Designing a minibinder for a bacterial nucleotidyltransferase

The surface that the binder covers on this bacterial nucleotidyltransferase is almost entirely helical. It combines a nonpolar patch of isoleucine, proline and leucine with charged lysines and glutamates, and a loop adds a threonine. The binder is a 71-residue miniprotein that meets this surface with three helices.

Target sequence: MARGEKLQRSFEDFKASFEKLNEAVSDTFRAQYKEEIIIEIVTKRFEYTYETLWKLLKELLLEEGVETATPLQCFKEAFKIGLVSQESEEIFPLIVKKRNEIVHIYSADKAYEIYLLIRNSFIPAITAVSKNLQKRIHIS

Starting binder sequence: MSLEELEKLADEYEKGLEKILKKMFEANPSSGGSSSFSEILKSLSPDEKKEFRQQFRDFFELMEKIDEKEQ

Backbone model:
């Protein structure tokens, strides 16, 4: 019973962070700020989305009887139970590696490259997972 | 394989995968605002898609080995 409340709160945390990330890549939002500001906002909101996503998956997996310790394990186990389609599962190890590398961004060129990866590749993959999570959590 | 060797190999796979993703986006920059990752993959030929999936599977296994050594 209290278990369902914790999972629902984690899902709401993920949705809120992902909504803000999607806002930051929208045309309307990007028109308000210089590109370097957008890059910083998008990168930070991606970090939040990443944290809320893998922690949500950890809690959902625990309800399925699967214990996980790392983000990579969470994504792998989520694939096994069908939360991530075969078409999008490939991007998540790259998401894990890039998230770990953000702390080492020292140049504008590298910051721009990771921003493009987030906007063009990571957000579409996370969007697919978000839709599957919406269905699964409303059913269970 | 040592952790250092695994991380070096993972860096090489990462660079390759990033080149593929960049190529996919450049080939389809006007693919609608609601593009899913599966729609992005459709821009690849069957041979390119097979290679892409194999490289990601190899990368995933490599990342798991690194993860295990760090625990």
């Amino acid at each position: 019973m209290a278990r369902g409340e914790k999972l629902q709160r984690s899902f709401e945390d993920f949705k809120a962070s992902f909504e803000k990330l999607n806002e930051a890549v929208s045309d309307t939002f990007r028109a308000q700020y210089k590109e370097e500001i957008i890059i910083e906002i998008v990168t930070k909101r991606f970090e939040y989305t990443y944290e809320t996503l893998w922690k949500l998956l950890k809690e959902l997996l625990l309800e399925e009887g699967v214990e996980t310790a790392t983000p990579l394990q969470c994504f792998k186990e989520a694939f096994k139970i069908g939360l991530v389609s075969q078409e999008s599962e490939e991007i998540f190890p790259l998401i894990v590696k890039k998230r770990n590398e953000i702390v080492h961004i020292y140049s504008a060129d590298k910051a721009y490259e990771i921003y493009l990866l987030i906007r063009n590749s990571f957000i579409p993959a996370i969007t697919a997972v978000s839709k599957n999570l919406q269905k699964r959590i409303h059913i269970s | 394989m040592s952790l250092e060797e695994l991380e070096k190999l993972a860096d090489e796979y990462e660079k390759g995968l990033e080149k593929i993703l960049k190529k996919m986006f450049e080939a389809n920059p006007s693919s609608g605002g609601s593009s899913s990752f599966s729609e992005i993959l459709k821009s690849l030929s069957p041979d390119e898609k097979k290679e892409f999936r194999q490289q990601f599977r190899d990368f995933f296994e490599l990342m798991e080995k690194i993860d295990e050594k760090e625990q």

All structures and binding effects described here are computed, and only experiments could confirm them. Each mutant is made from the baseline, meaning the best design so far, and is compared with it. Every edit is in the binder.

1. What happens when the starting design takes p.Glu14Asp, p.Leu41Phe, p.Phe56Tyr and p.Asp67Asn together? Prediction: The mutant is strongly disfavored by the calculation. In the baseline, binder Glu14 forms salt bridges with target Lys97 and Lys98, and binder Phe56 lies against target Glu90, Ile91 and Leu94. Binder Asp67 hydrogen-bonds to target Thr70, while binder Leu41 only grazes target Glu87. The mutant cannot be placed reliably on the target, so its contacts are unknown and no single edit can be blamed. The starting design remains the baseline.

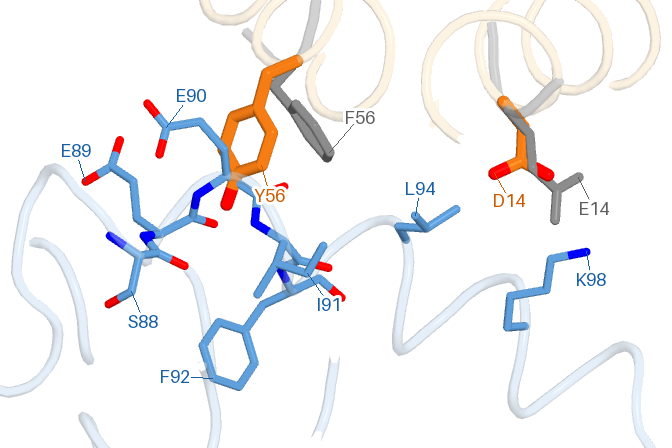
Edits p.Glu14Asp and p.Phe56Tyr are laid onto the earlier design's pose, with old side chains in gray, new ones in orange, and target residues including Glu90, Ile91, Leu94 and Lys98 in blue. Only one of the repeated predictions is pictured each time, with dashes for its possible hydrogen bonds; the discussion ignores those that don't recur across predictions.

2. How does the binder fare with p.Ile40Leu, p.Phe56Leu, p.Phe60Trp and p.Asp67Glu? Prediction: This set is expected to be advantageous, and all four edits enter the baseline. In helix 3, the larger ring of Trp60 keeps target Lys76, Phe79 and Pro93, gives up Leu72, and adds Phe75 and Glu90. Binder Leu56 touches only target Glu90, whereas binder Leu40 and Glu67 keep the partners of the residues they replace. A smaller side chain at 56 may leave room for the tryptophan one turn away, but this mutant cannot separate their contributions.

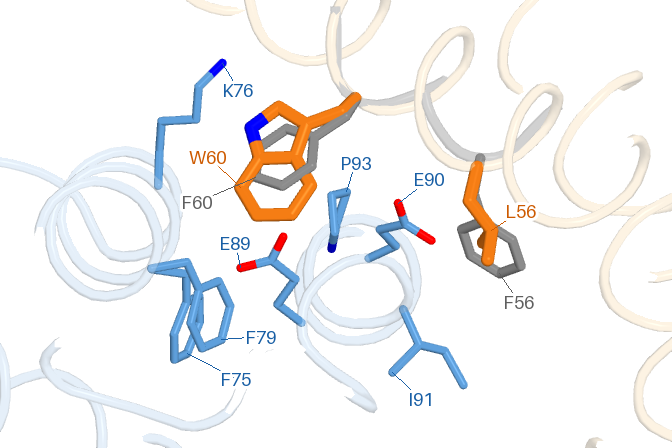
Edits p.Phe60Trp and p.Phe56Leu appear with target residues including Phe75, Lys76, Phe79, Glu90 and Pro93.

3. Does p.Ser34Gln, in the loop before helix 2, make a difference? Prediction: The edit is tolerated, with essentially no computed change. Neither serine nor glutamine makes lasting contact with the target, so the longer polar side chain apparently has nothing to engage. The baseline keeps Ser34.

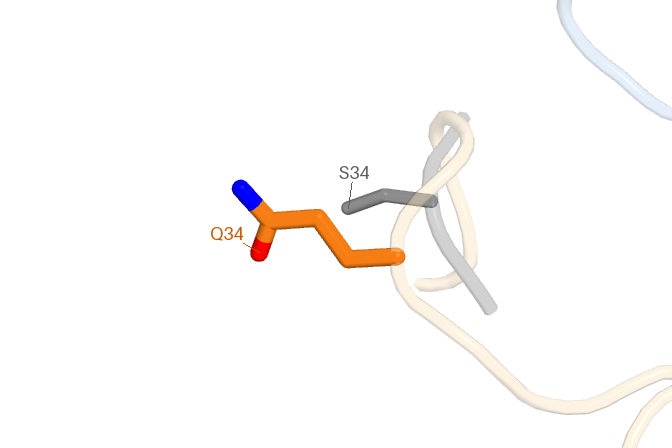
Edit p.Ser34Gln is shown with no target residue near enough to draw.

4. What follows from combining p.Glu14Tyr, p.Leu21Asn, p.Glu67Gln and p.Gln71Leu? Prediction: The combination is expected to be severely damaging and is dropped. It removes the charge that binder Glu14 offers target Lys97 and Lys98, and puts a polar amide where binder Leu21 meets target Ile91 and Ser121. It also alters the binder's hydrogen-bond partner for target Thr70 and its terminal residue, which only brushes target Gln73. Lost charge pairing and nonpolar contact are plausible causes, but there is no dependable model of the mutant complex to check them against.

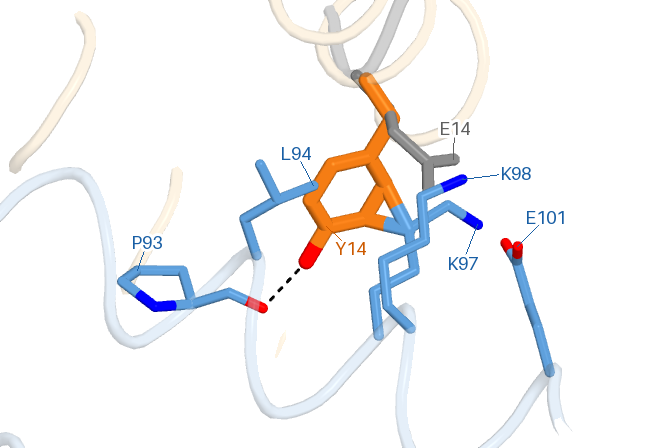
Edit p.Glu14Tyr is drawn beside target Pro93, Leu94, Lys97, Lys98 and Glu101.

5. What does p.Phe25Tyr do in helix 1? Prediction: The calculation treats it as neutral. Both rings rest against target Asn120, and the added hydroxyl finds no new partner. Phe25 stays in the baseline.

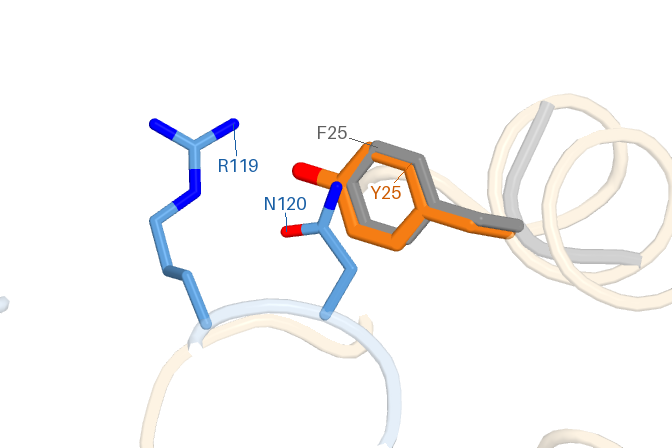
Edit p.Phe25Tyr appears next to target Arg119 and Asn120.

6. How does the interface respond to p.Phe59Gln in helix 3? Prediction: This single edit is heavily disfavored and is not kept. Binder Phe59 covers target Pro93, Leu94 and Lys97, whereas glutamine scarcely reaches the lysine. Elsewhere, binder Trp60 loses target Phe79 and Glu90, and binder Leu21 loses target Ser121. The ring probably seats the binder on a nonpolar patch that a flexible amide covers poorly.

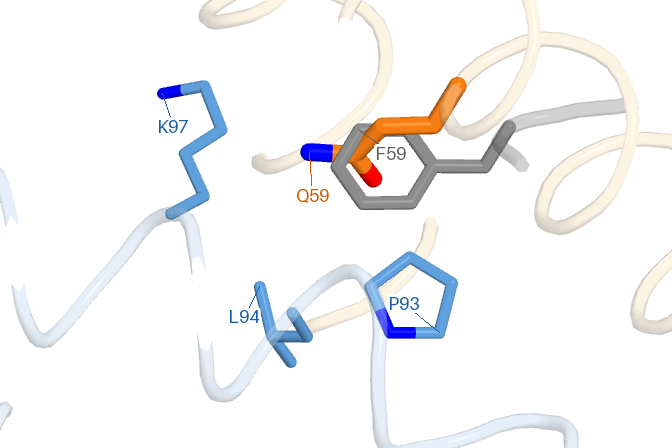
Edit p.Phe59Gln is shown with target Pro93, Leu94 and Lys97.

7. What comes of removing a helix 2 side chain with p.Leu41Gly? Prediction: The removal is tolerated, leaving the mutant about level with the baseline. Leucine only skims target Glu87, so there seems little to lose. Glycine makes no steady contact, while binder Leu56 picks up target Ile91. The baseline retains Leu41.

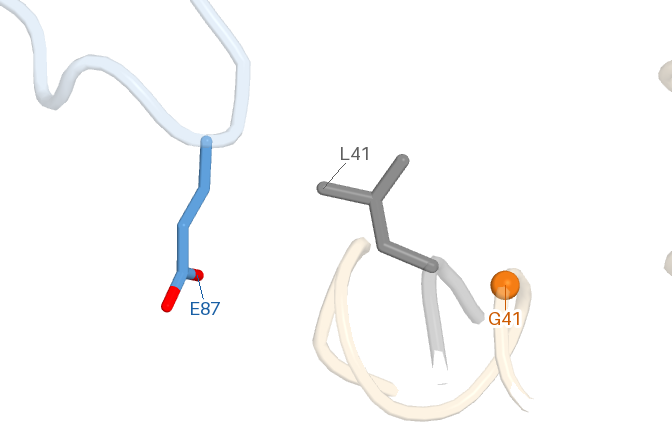
Edit p.Leu41Gly is drawn near target Glu87.

8. What is the effect of p.Trp60Gln? Prediction: The calculation finds little difference. Glutamine keeps target Pro93, loses the ring's contacts with target Phe75, Lys76, Phe79 and Glu90, and forms a hydrogen bond to target Glu89. That bond may compensate for the lost packing. An aromatic-to-amide swap thus has very different predicted effects at neighboring binder positions 59 and 60. Trp60 remains in the baseline.

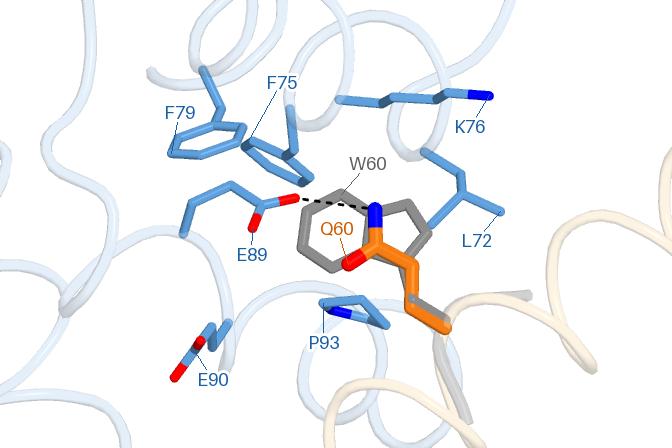
Edit p.Trp60Gln appears among target residues including Phe75, Lys76, Phe79, Glu89, Glu90 and Pro93.

9. Where do p.Glu14Asp, p.Phe37Tyr, p.Leu56Arg and p.Glu67Asp take the design? Prediction: Together they are computed to be highly damaging, and the baseline stands. Binder Asp14 keeps the salt bridges, Asp67 keeps the hydrogen bond, and Tyr37 trades target Pro124 for Glu87. Binder Arg56 touches target Glu90 without forming a salt bridge, while that glutamate loses its bridge to binder Arg57 and its contact with binder Trp60. Disturbance there may contribute, but the contacts do not clearly explain so large a drop.

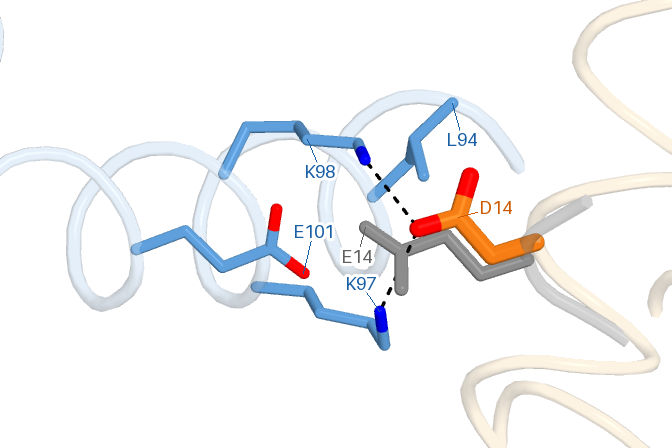
Edit p.Glu14Asp is shown with target Leu94, Lys97, Lys98 and Glu101.

10. How does a mutant with p.Gly33Glu, p.Phe37Ser, p.Leu56Lys and p.Met63Tyr compare? Prediction: It is strongly disfavored by the calculation and is set aside. In the baseline, binder Phe37 sits against target Ser88, Ile91 and Pro124, a surface that serine is probably too small to cover. The other edits add charge to a loop at the fringe of the interface, place lysine by target Glu90, and replace the methionine touching target Lys97. No reliable bound arrangement emerges, so the cause stays unresolved.

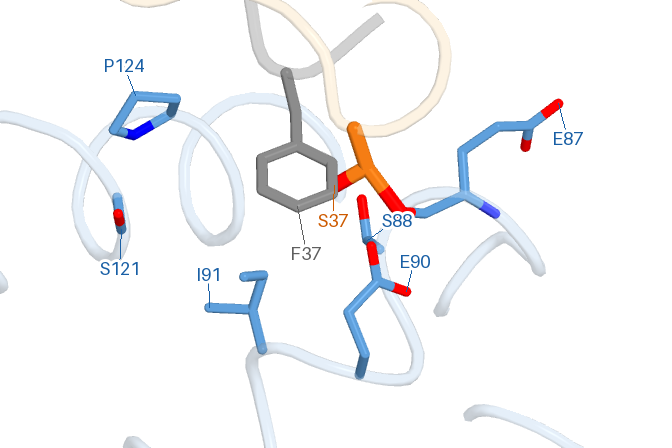
Edit p.Phe37Ser is drawn with target residues including Ser88, Ile91 and Pro124.

11. What if p.Leu56Phe restores the starting residue at that position? Prediction: The reversal is damaging in the model, so Leu56 stays. Phenylalanine keeps target Glu90 and adds Ile91, but binder Trp60 loses target Phe79 and Glu90, and binder Leu21 loses target Ser121. The bulkier ring may shift how the binder sits. This isolates leucine as the preferred residue of the two in the current baseline, even though it touches less of the target.

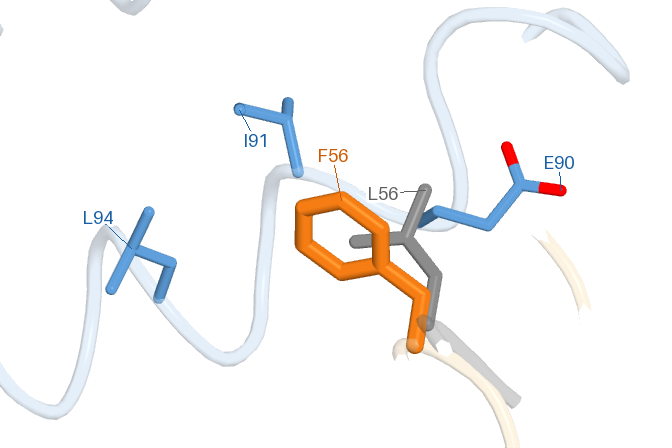
Edit p.Leu56Phe appears beside target Glu90, Ile91 and Leu94.

12. What does adding a hydroxyl through p.Phe59Tyr bring? Prediction: The mutant is disfavored, and the baseline keeps Phe59. Tyrosine still lies on target Pro93 and Leu94 but loses Lys97. The penalty is milder than with glutamine, which suggests that the ring preserves useful packing while a polar group suits this site poorly.

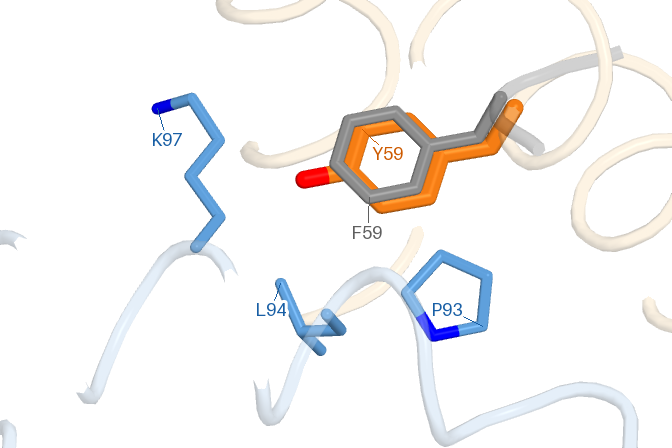
Edit p.Phe59Tyr is shown with target Pro93, Leu94 and Lys97.

13. What results from p.Glu14Ala, p.Leu21Met, p.Phe25Arg and p.Phe37Tyr? Prediction: The set is expected to be damaging and is not carried forward. Binder Ala14 touches target Lys97 but cannot form salt bridges. Binder Met21 meets target Ile91 and Leu94, binder Arg25 stays on target Asn120, and binder Tyr37 exchanges target Ser88 and Pro124 for Glu87 and Glu90. The bridge from binder Arg57 to target Glu90 also disappears. Lost charge pairing is a reasonable suspect, though no edit is isolated.

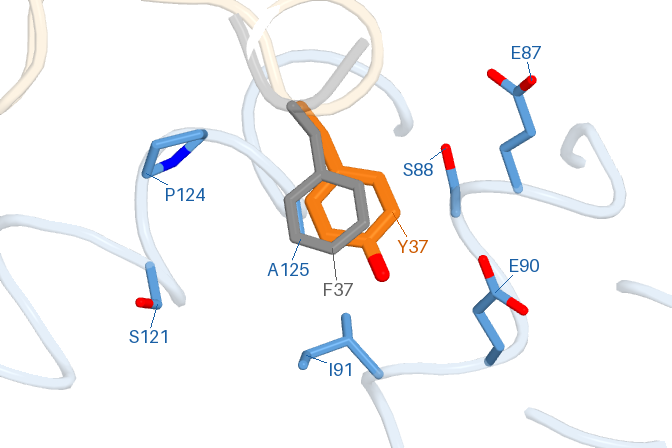
Edit p.Phe37Tyr is drawn with target residues including Glu87, Ser88, Glu90, Ile91 and Pro124.

14. How does p.Glu18Ala in helix 1 affect the design? Prediction: The calculation disfavors it, and the baseline is unchanged. Binder Glu18 lies against target Lys98 and Leu117 and forms a salt bridge with the lysine. Alanine keeps only the leucine contact. A new hydrogen bond from binder Arg53 to the backbone of target Gln86 apparently does not make up the loss.

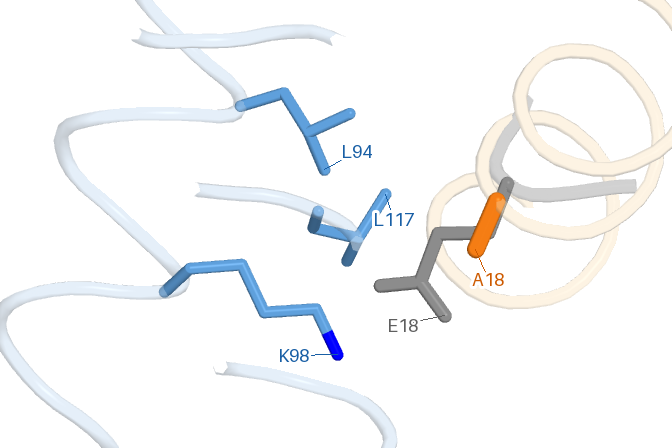
Edit p.Glu18Ala appears with target Leu94, Lys98 and Leu117.

15. What about a longer side chain there, with p.Glu18Met? Prediction: This edit is also computed to be damaging, so Glu18 stays. Methionine reaches target Lys98, Glu113 and Leu117 but carries no charge. Since both a short and a long neutral residue fall behind glutamate, the salt bridge is probably what matters here.

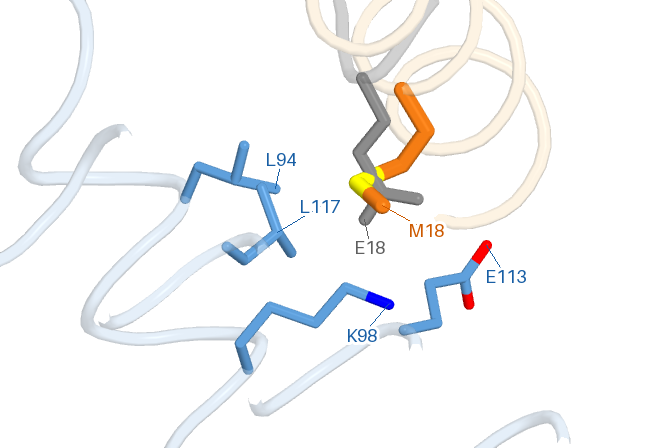
Edit p.Glu18Met is shown with target Leu94, Lys98, Glu113 and Leu117.

16. What does p.Phe37Tyr do on its own? Prediction: It is favored by the calculation and joins the baseline. In helix 2, Tyr37 keeps target Ser88, Ile91 and Pro124 and adds Glu87 and Ala125, while binder Leu21 gains target Leu117. A ring with a polar tip seems to suit this partly polar site. The same edit is present in disfavored mutants 9 and 13, which shows how accompanying edits can hide a useful one.

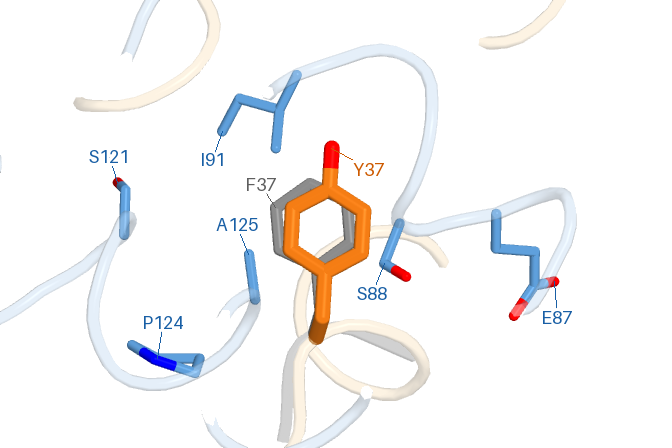
Edit p.Phe37Tyr appears among target Glu87, Ser88, Ile91, Ser121, Pro124 and Ala125.

The best design overall is mutant 16, which carries p.Phe37Tyr, p.Ile40Leu, p.Phe56Leu, p.Phe60Trp and p.Asp67Glu. The calculation strongly favors it over the start and models its interface with confidence.

Final binder sequence: MSLEELEKLADEYEKGLEKILKKMFEANPSSGGSSSYSELLKSLSPDEKKEFRQQLRDFWELMEKIEEKEQ

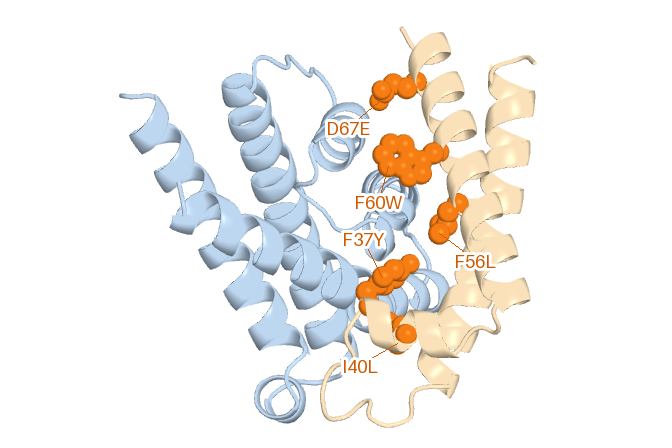
The whole final complex shows the target in pale blue and the binder in pale orange, with side chains that differ from the start as orange spheres.

Against this target, the predictions favor well-fitted nonpolar contact accompanied by complementary charges. Single edits give the clearest evidence. They support binder Phe59 over target Pro93, Leu94 and Lys97, binder Tyr37 against target Ile91 and Pro124, and binder Glu18 paired with target Lys98. Beside target Glu90, leucine is preferred to phenylalanine at binder position 56, at least when Trp60 is present.

The final model also pairs binder Glu14 with target Lys97 and Lys98, rests binder Leu21 on target Ile91, and hydrogen-bonds binder Glu67 to target Thr70. These positions change only in combinations, so their individual importance is less certain. Binder position 60 accepts either tryptophan or a hydrogen-bonding glutamine, and the single edits at 25, 34 and 41 make little difference. The predictions argue against polar groups at binder position 59 and against neutral replacements for Glu18. More tentatively, they discourage a positive charge at binder position 56, which appears only in strongly disfavored combinations.